Substitutions in a minibinder against a bacterial NifU N-terminal domain protein

The target is a bacterial protein containing the NifU N-terminal domain, a fold associated with iron-sulfur cluster assembly. The site spans strands, part of a helix and neighboring loops, and offers both nonpolar and polar groups to an 85-residue helical minibinder. Every structure and binding effect described here is computed, and none has been measured.

Target sequence: MDSKQMDSKQIDAKQMALYDPKLMKSYREAQHRGELENATFVSDVKNPSCGDHVIFAGIVQNGVLMTLKFSGDGSMLSQAFAERLCNHVIGKSVPEIMALGEVEAKNILEIELGPTRLKTVYWVLTVLQKGISNHA

Starting binder sequence: MSKEPISDEEAREKLLELAEKLKGLPLDDQGQAQARRLAAIGKNPKATLGASGEAGKELLRELKEKYPEYAEEFENIFRRWLANQ

Here is the predicted structure of the unmutated complex.
Amino acid sequence: MDSKQMDSKQIDAKQMALYDPKLMKSYREAQHRGELENATFVSDVKNPSCGDHVIFAGIVQNGVLMTLKFSGDGSMLSQAFAERLCNHVIGKSVPEIMALGEVEAKNILEIELGPTRLKTVYWVLTVLQKGISNHA
Amino acid sequence: MSKEPISDEEAREKLLELAEKLKGLPLDDQGQAQARRLAAIGKNPKATLGASGEAGKELLRELKEKYPEYAEEFENIFRRWLANQ
Repeated sequence: MDSKQMDSKQIDAKQMALYDPKLMKSYREAQHRGELENATFVSDVKNPSCGDHVIFAGIVQNGVLMTLKFSGDGSMLSQAFAERLCNHVIGKSVPEIMALGEVEAKNILEIELGPTRLKTVYWVLTVLQKGISNHA
Repeated sequence: MSKEPISDEEAREKLLELAEKLKGLPLDDQGQAQARRLAAIGKNPKATLGASGEAGKELLRELKEKYPEYAEEFENIFRRWLANQ
């Protein structure tokens, strides 16, 4: 009888998870937001599903991602994840970064989200990987 | 702090030692990324610091904010290496 109300409360709790303090900190205190001089790659892709816009610029040297910055008009989720992704991938080899998938993206994110919002997170990862693969 | 120019091999040794010292701290994700980047620079300073210097500049900026004594040592090594180029 009350399964719809319970589902609504679960959905509300999941929506409130977007205000998770760790995500808000990543968004507000992002260290890798901006542009990058002499980038060896730029990946500038809009999300076809929601219109989010994340741009990555990075420098790959000796097969290692040496630095990475993000920009664009992405949502708080997209930007928070982009910052956490930067911290995860900087200093790793191209093969290590290309091997990242949905499991690793969830671990980097550290909160639970519904399938639609998780697709946004996975999309941000693919924008980075597309840029790196075009350089490598 | 020493100001004498240093060779590629000496810079490699000093940078790798500095990276190991940083890895010995209780690092969060940002610190781990900085340590990985510092180690990557130390493995081949010429290939990583020699071109535009942008990767080194970004690391120095981040270290100054989070680990200032490591930033000071990195900057010293970098300047001394440049002096020998």

Substitutions are always in the binder, and each design is made from and compared with the best design so far, initially the starting one.

Design 1, R37->K/E54->R, is predicted to bind far worse. R37, in binder helix 2, hydrogen-bonds to the backbone of target M66 and lies against target M66 and I90, while E54, in helix 4, rests on target E37 and I59. Arginine at 54 might seem a better partner for the acidic target residue, but the variant has no reliable binding mode, and neither change can be blamed individually.

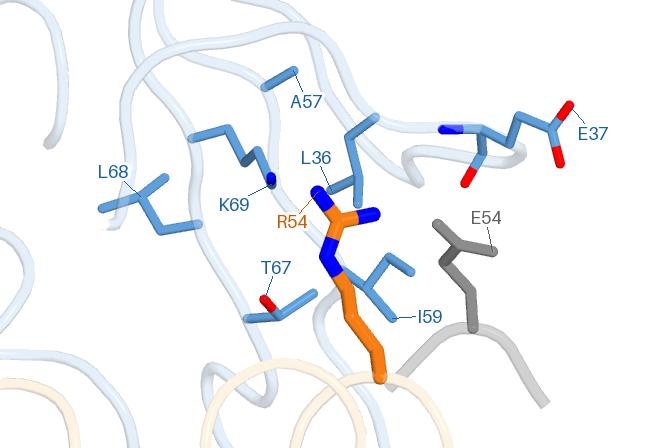
Close-up of E54->R near target L36, E37 and I59, with the old side chain gray, the new one orange and target residues blue. In every panel, a dashed line is a polar contact in that particular model; the discussion ignores those that don't recur across predictions.

Design 2, I41->T, has lower predicted affinity. I41 in helix 2 sits against target M66, whereas threonine only grazes it. Binder E58 picks up contact with target T67, but Q30 and A40 lose theirs with target N87 and M66. The smaller, more polar side chain probably covers the methionine less well.

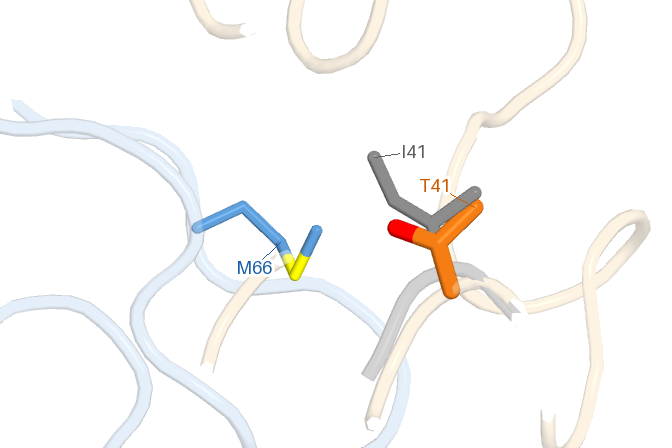
Close-up of I41->T beside target M66.

With E65->D in design 3, the modelled interaction gets much weaker. E65 in helix 4 only brushes target Q31, yet shortening it by one methylene leaves the complex without a dependable pose. So faint a contact does not explain the effect.

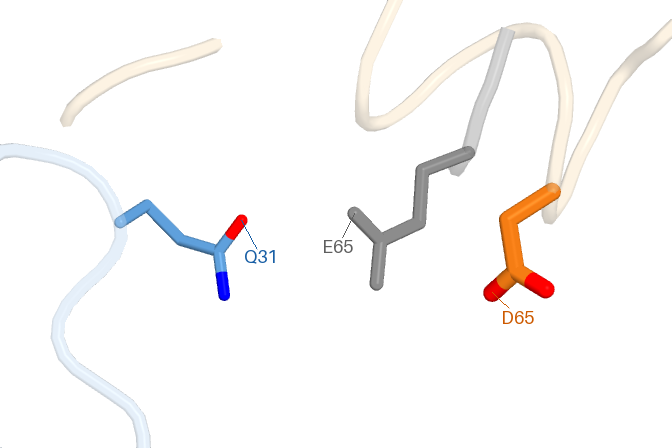
Close-up of E65->D beside target Q31.

Design 4, E54->K, is far inferior by the score. Lysine would remove the like-charge pairing with target E37, but the binder can no longer be placed with confidence. The packing of the glutamate against target E37 and I59 may matter more than its apparent charge mismatch.

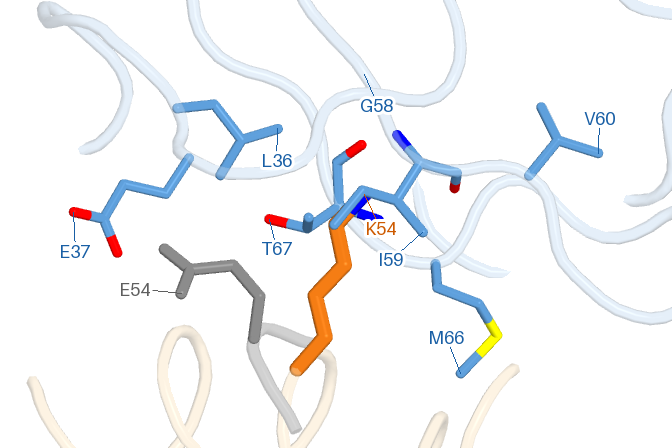
Close-up of E54->K near target L36, E37 and I59.

For design 5, Q30->M/A33->I, predicted affinity is much lower. Both original helix 2 residues touch target N87, and A33 also meets target I90. No convincing complex emerges. A branched isoleucine may crowd the space that alanine fills, although the methionine could also be responsible.

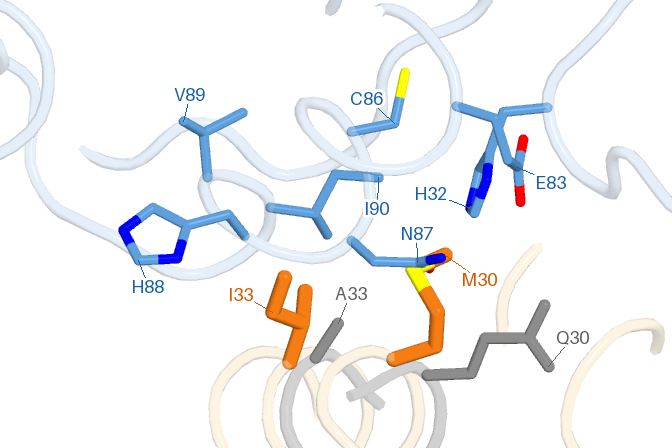
Close-up of Q30->M/A33->I near target H32, N87 and I90.

Design 6, Q30->R/E65->I, is predicted to bind much worse. It puts a positive charge where glutamine met target N87, and a nonpolar side chain at the marginal contact with target Q31. The resulting pose is too uncertain to show which change is harmful.

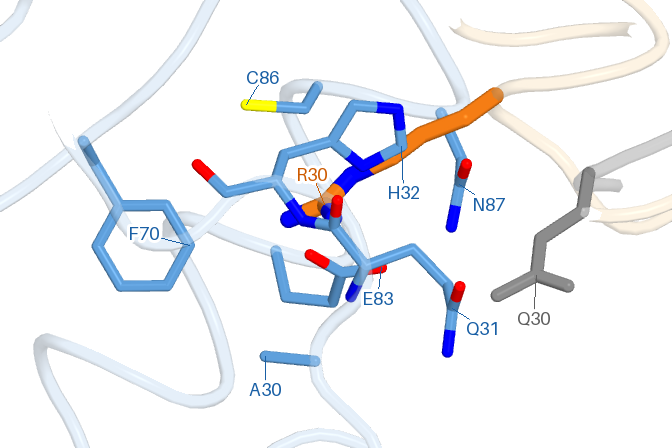
Close-up of Q30->R near target Q31, H32 and N87.

In design 7, D29->N/R37->W, the modelled interaction weakens sharply. Asparagine removes a negative charge from helix 2 near target E110, which could be helpful. Tryptophan, however, is a rigid and bulky substitute for the arginine that reaches the backbone of target M66. It is a plausible culprit, but there is no trustworthy pose to confirm this.

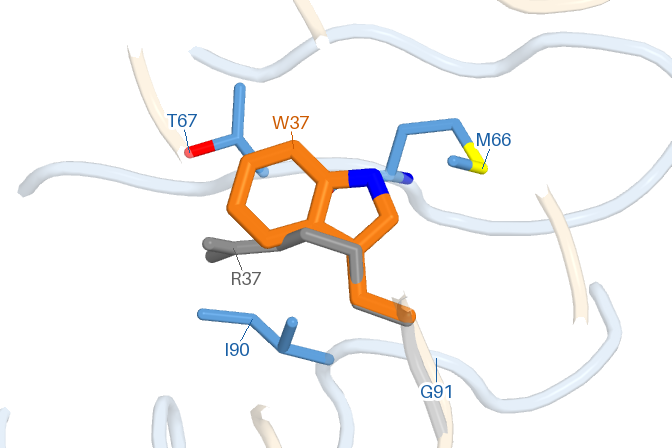
Close-up of R37->W near target M66, T67 and I90.

Design 8, R36->A/E58->M, falls far behind by the score. R36 in helix 2 donates hydrogen bonds to the backbone of target N87, H88 and I90, and E58 in helix 4 forms a salt bridge with target K69. Neither replacement side chain can make these interactions, and either loss could explain why no clear binding mode remains.

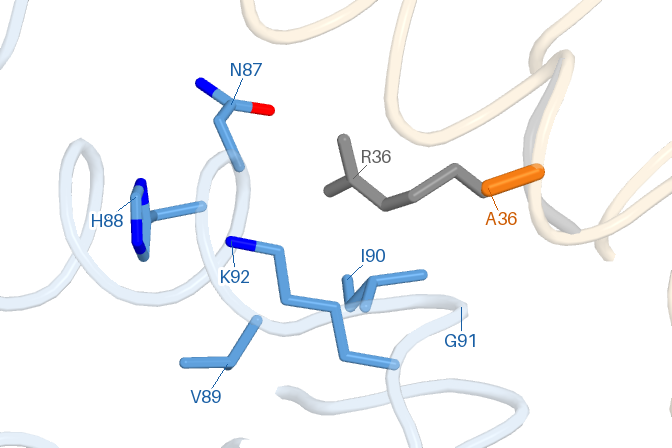
Close-up of R36->A near target N87, H88, I90 and K92.

Design 9, R37->Y/A55->V, has much lower predicted affinity. R37 and the helix 4 residue A55 both touch target M66. An aromatic ring and a larger aliphatic group may fit poorly around it, though the placement of the variant is too doubtful to tell.

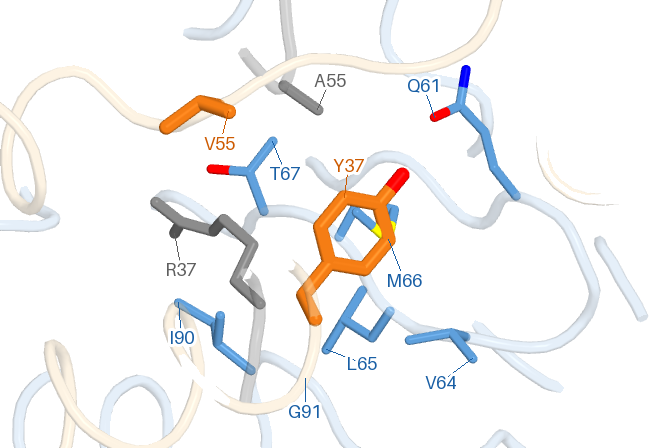
Close-up of R37->Y/A55->V near target V64, M66 and I90.

Design 10, D29->G/Q30->F, is predicted to bind far better. Glycine removes the negative charge near target E110 and only skims target N87. Phenylalanine lies against target Q31 and H32, where glutamine had leaned on target N87. Binder E58 gains contact with target T67, while R37 loses its packing on target M66. Charge relief and aromatic packing may both contribute, and this becomes the best design so far.

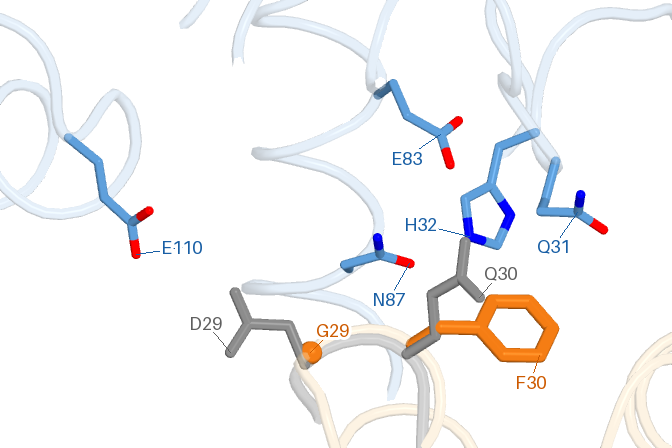
Close-up of D29->G/Q30->F near target Q31, H32, N87 and E110.

With T48->H in design 11, the modelled interaction gets stronger. Threonine in helix 3 touched only target M66. Histidine keeps that contact, extends to target V64 and N62, and hydrogen-bonds to the latter. Elsewhere, binder E62 hydrogen-bonds to target H32, and R36 comes near the like-charged target K92. A larger ring that can both pack and hydrogen-bond seems to suit this mixed surface, and H48 is carried forward.

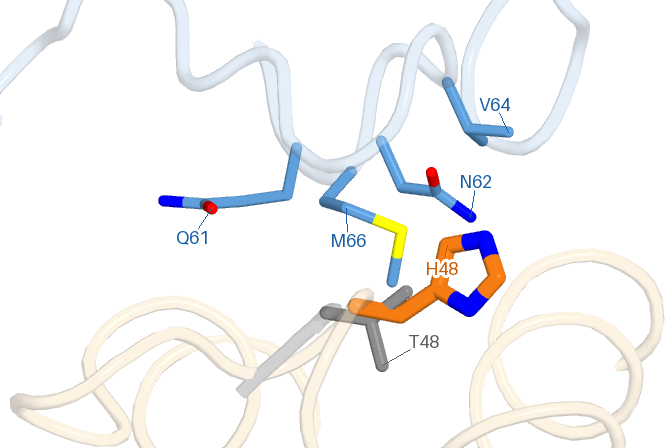
Close-up of T48->H near target Q61, N62, V64 and M66.

Design 12, R36->M/A47->H, is much inferior by the score. Methionine removes the positive charge near target K92 but cannot reproduce the hydrogen bonds from arginine to the target backbone. Histidine adds bulk where A47, in helix 3, meets target N62. No reliable pose is found. As in design 8, the loss of R36 is a likely cause but is not isolated.

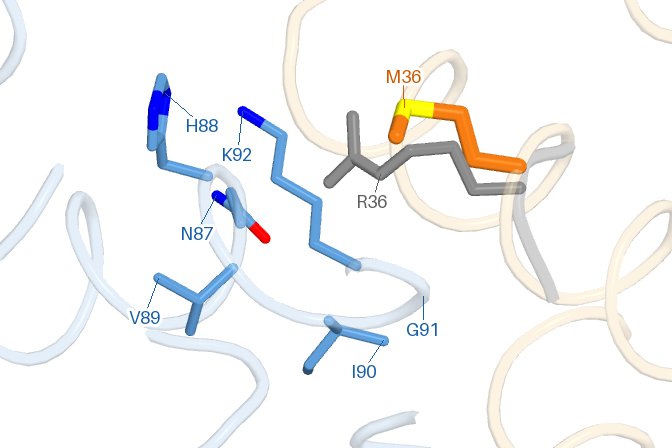
Close-up of R36->M near target N87, H88, I90 and K92.

For design 13, G56->I/E65->Q, predicted affinity is higher. Q65 hydrogen-bonds to target Q31, which glutamate had scarcely reached, perhaps because an amide can donate as well as accept. Position 56 makes no lasting target contact before or after, so any benefit from isoleucine is probably indirect, such as a steadier helix 4. Binder H48 shifts from target N62 and V64 to hydrogen-bond with target Q61, and A40 meets target V64. Both substitutions are kept, with their separate contributions unknown.

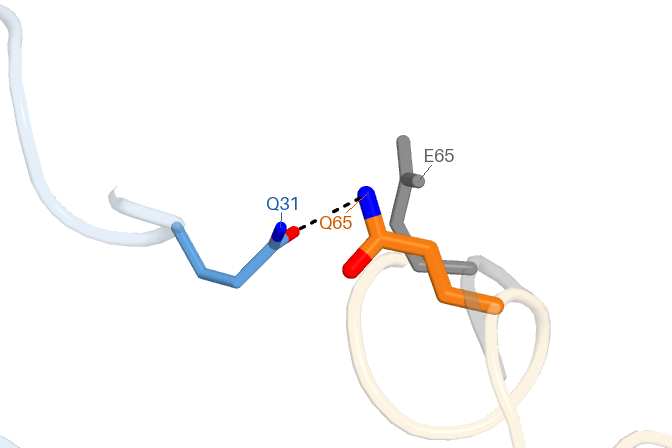
Close-up of E65->Q beside target Q31.

Design 14, F30->Q/Q65->E, is predicted to bind far worse. Restoring these starting residues gives up the ring packing on target Q31 and H32 and the hydrogen bond to target Q31, leaving only glancing contacts. Binder R37 also loses a hydrogen bond to target T67, and new contacts with target M66 and Q61 do not compensate. This supports the value of F30 and Q65 as a pair without separating them.

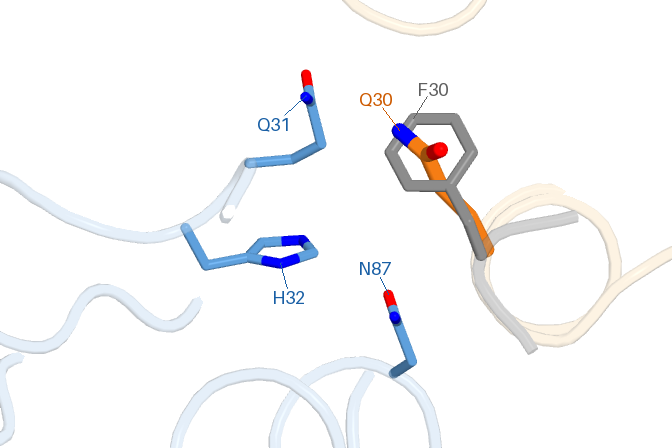
Close-up of F30->Q near target Q31, H32 and N87.

In design 15, E54->Q/R61->N, the modelled interaction gets weaker. Q54 still rests on target L36 and I59 and gains a hydrogen bond to target N38, but leaves target E37. In helix 4, N61 makes no lasting contact, whereas arginine hydrogen-bonded to the backbone of target Q31. Like-charge pairings with target E37 and K69 both disappear, but the lost contacts apparently outweigh that relief.

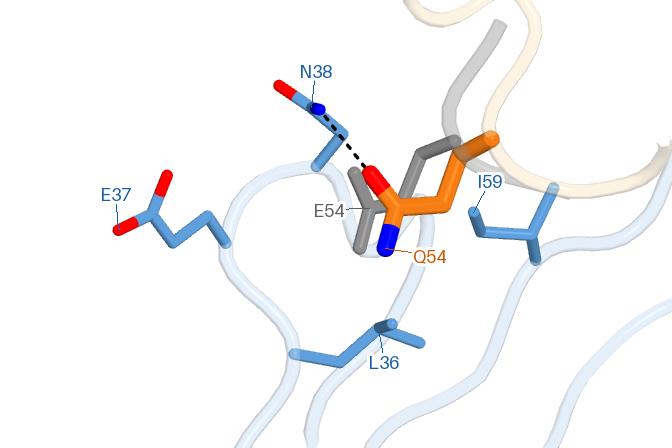
Close-up of E54->Q near target L36, E37, N38 and I59.

Design 16, A47->S, has far lower predicted affinity. Serine touches target N62 just as alanine did, and the only loss is the packing of binder R37 on target M66. The contacts do not account for so large a drop, though serine's lower helix propensity might play a part.

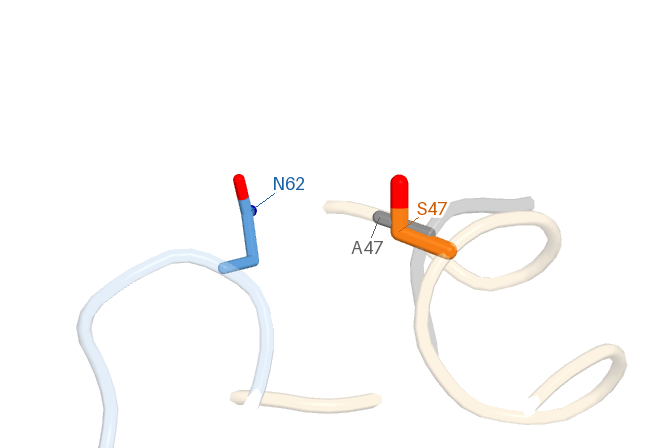
Close-up of A47->S beside target N62.

The best design overall is design 13, which carries D29->G/Q30->F/T48->H/G56->I/E65->Q. It has a confidently modelled interface and is predicted to bind far better than the starting design.

Final binder sequence: MSKEPISDEEAREKLLELAEKLKGLPLDGFGQAQARRLAAIGKNPKAHLGASGEAIKELLRELKQKYPEYAEEFENIFRRWLANQ

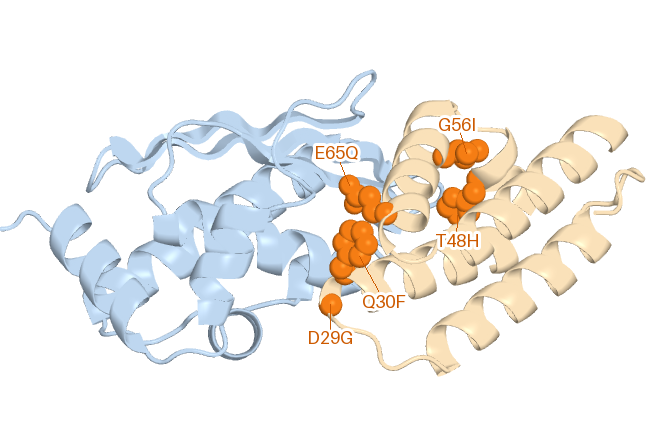
The whole final complex, with the target pale blue, the binder pale orange and the side chains that differ from the start as orange spheres.

Against this target, the predictions favor long hydrogen-bond donors that reach exposed backbone: binder R36 at target N87, H88 and I90, R37 at target M66, and R61 at target Q31. They also favor nonpolar I41 and the polar ring of H48 around target M66, and an aromatic F30 with the amide of Q65 at target Q31 and H32, accompanied by G29 and I56. Binder E58 and E62 supply polar partners for target K69 and H32, and small alanines at 33, 47 and 55 sit close to the target surface. Much of this evidence comes from paired changes, including every replacement of those arginines. The clearest things to avoid, each tested alone, are threonine at 41, serine at 47, lysine at 54 and aspartate at 65. The predictions also caution against removing a like-charge pairing without considering what else that side chain does.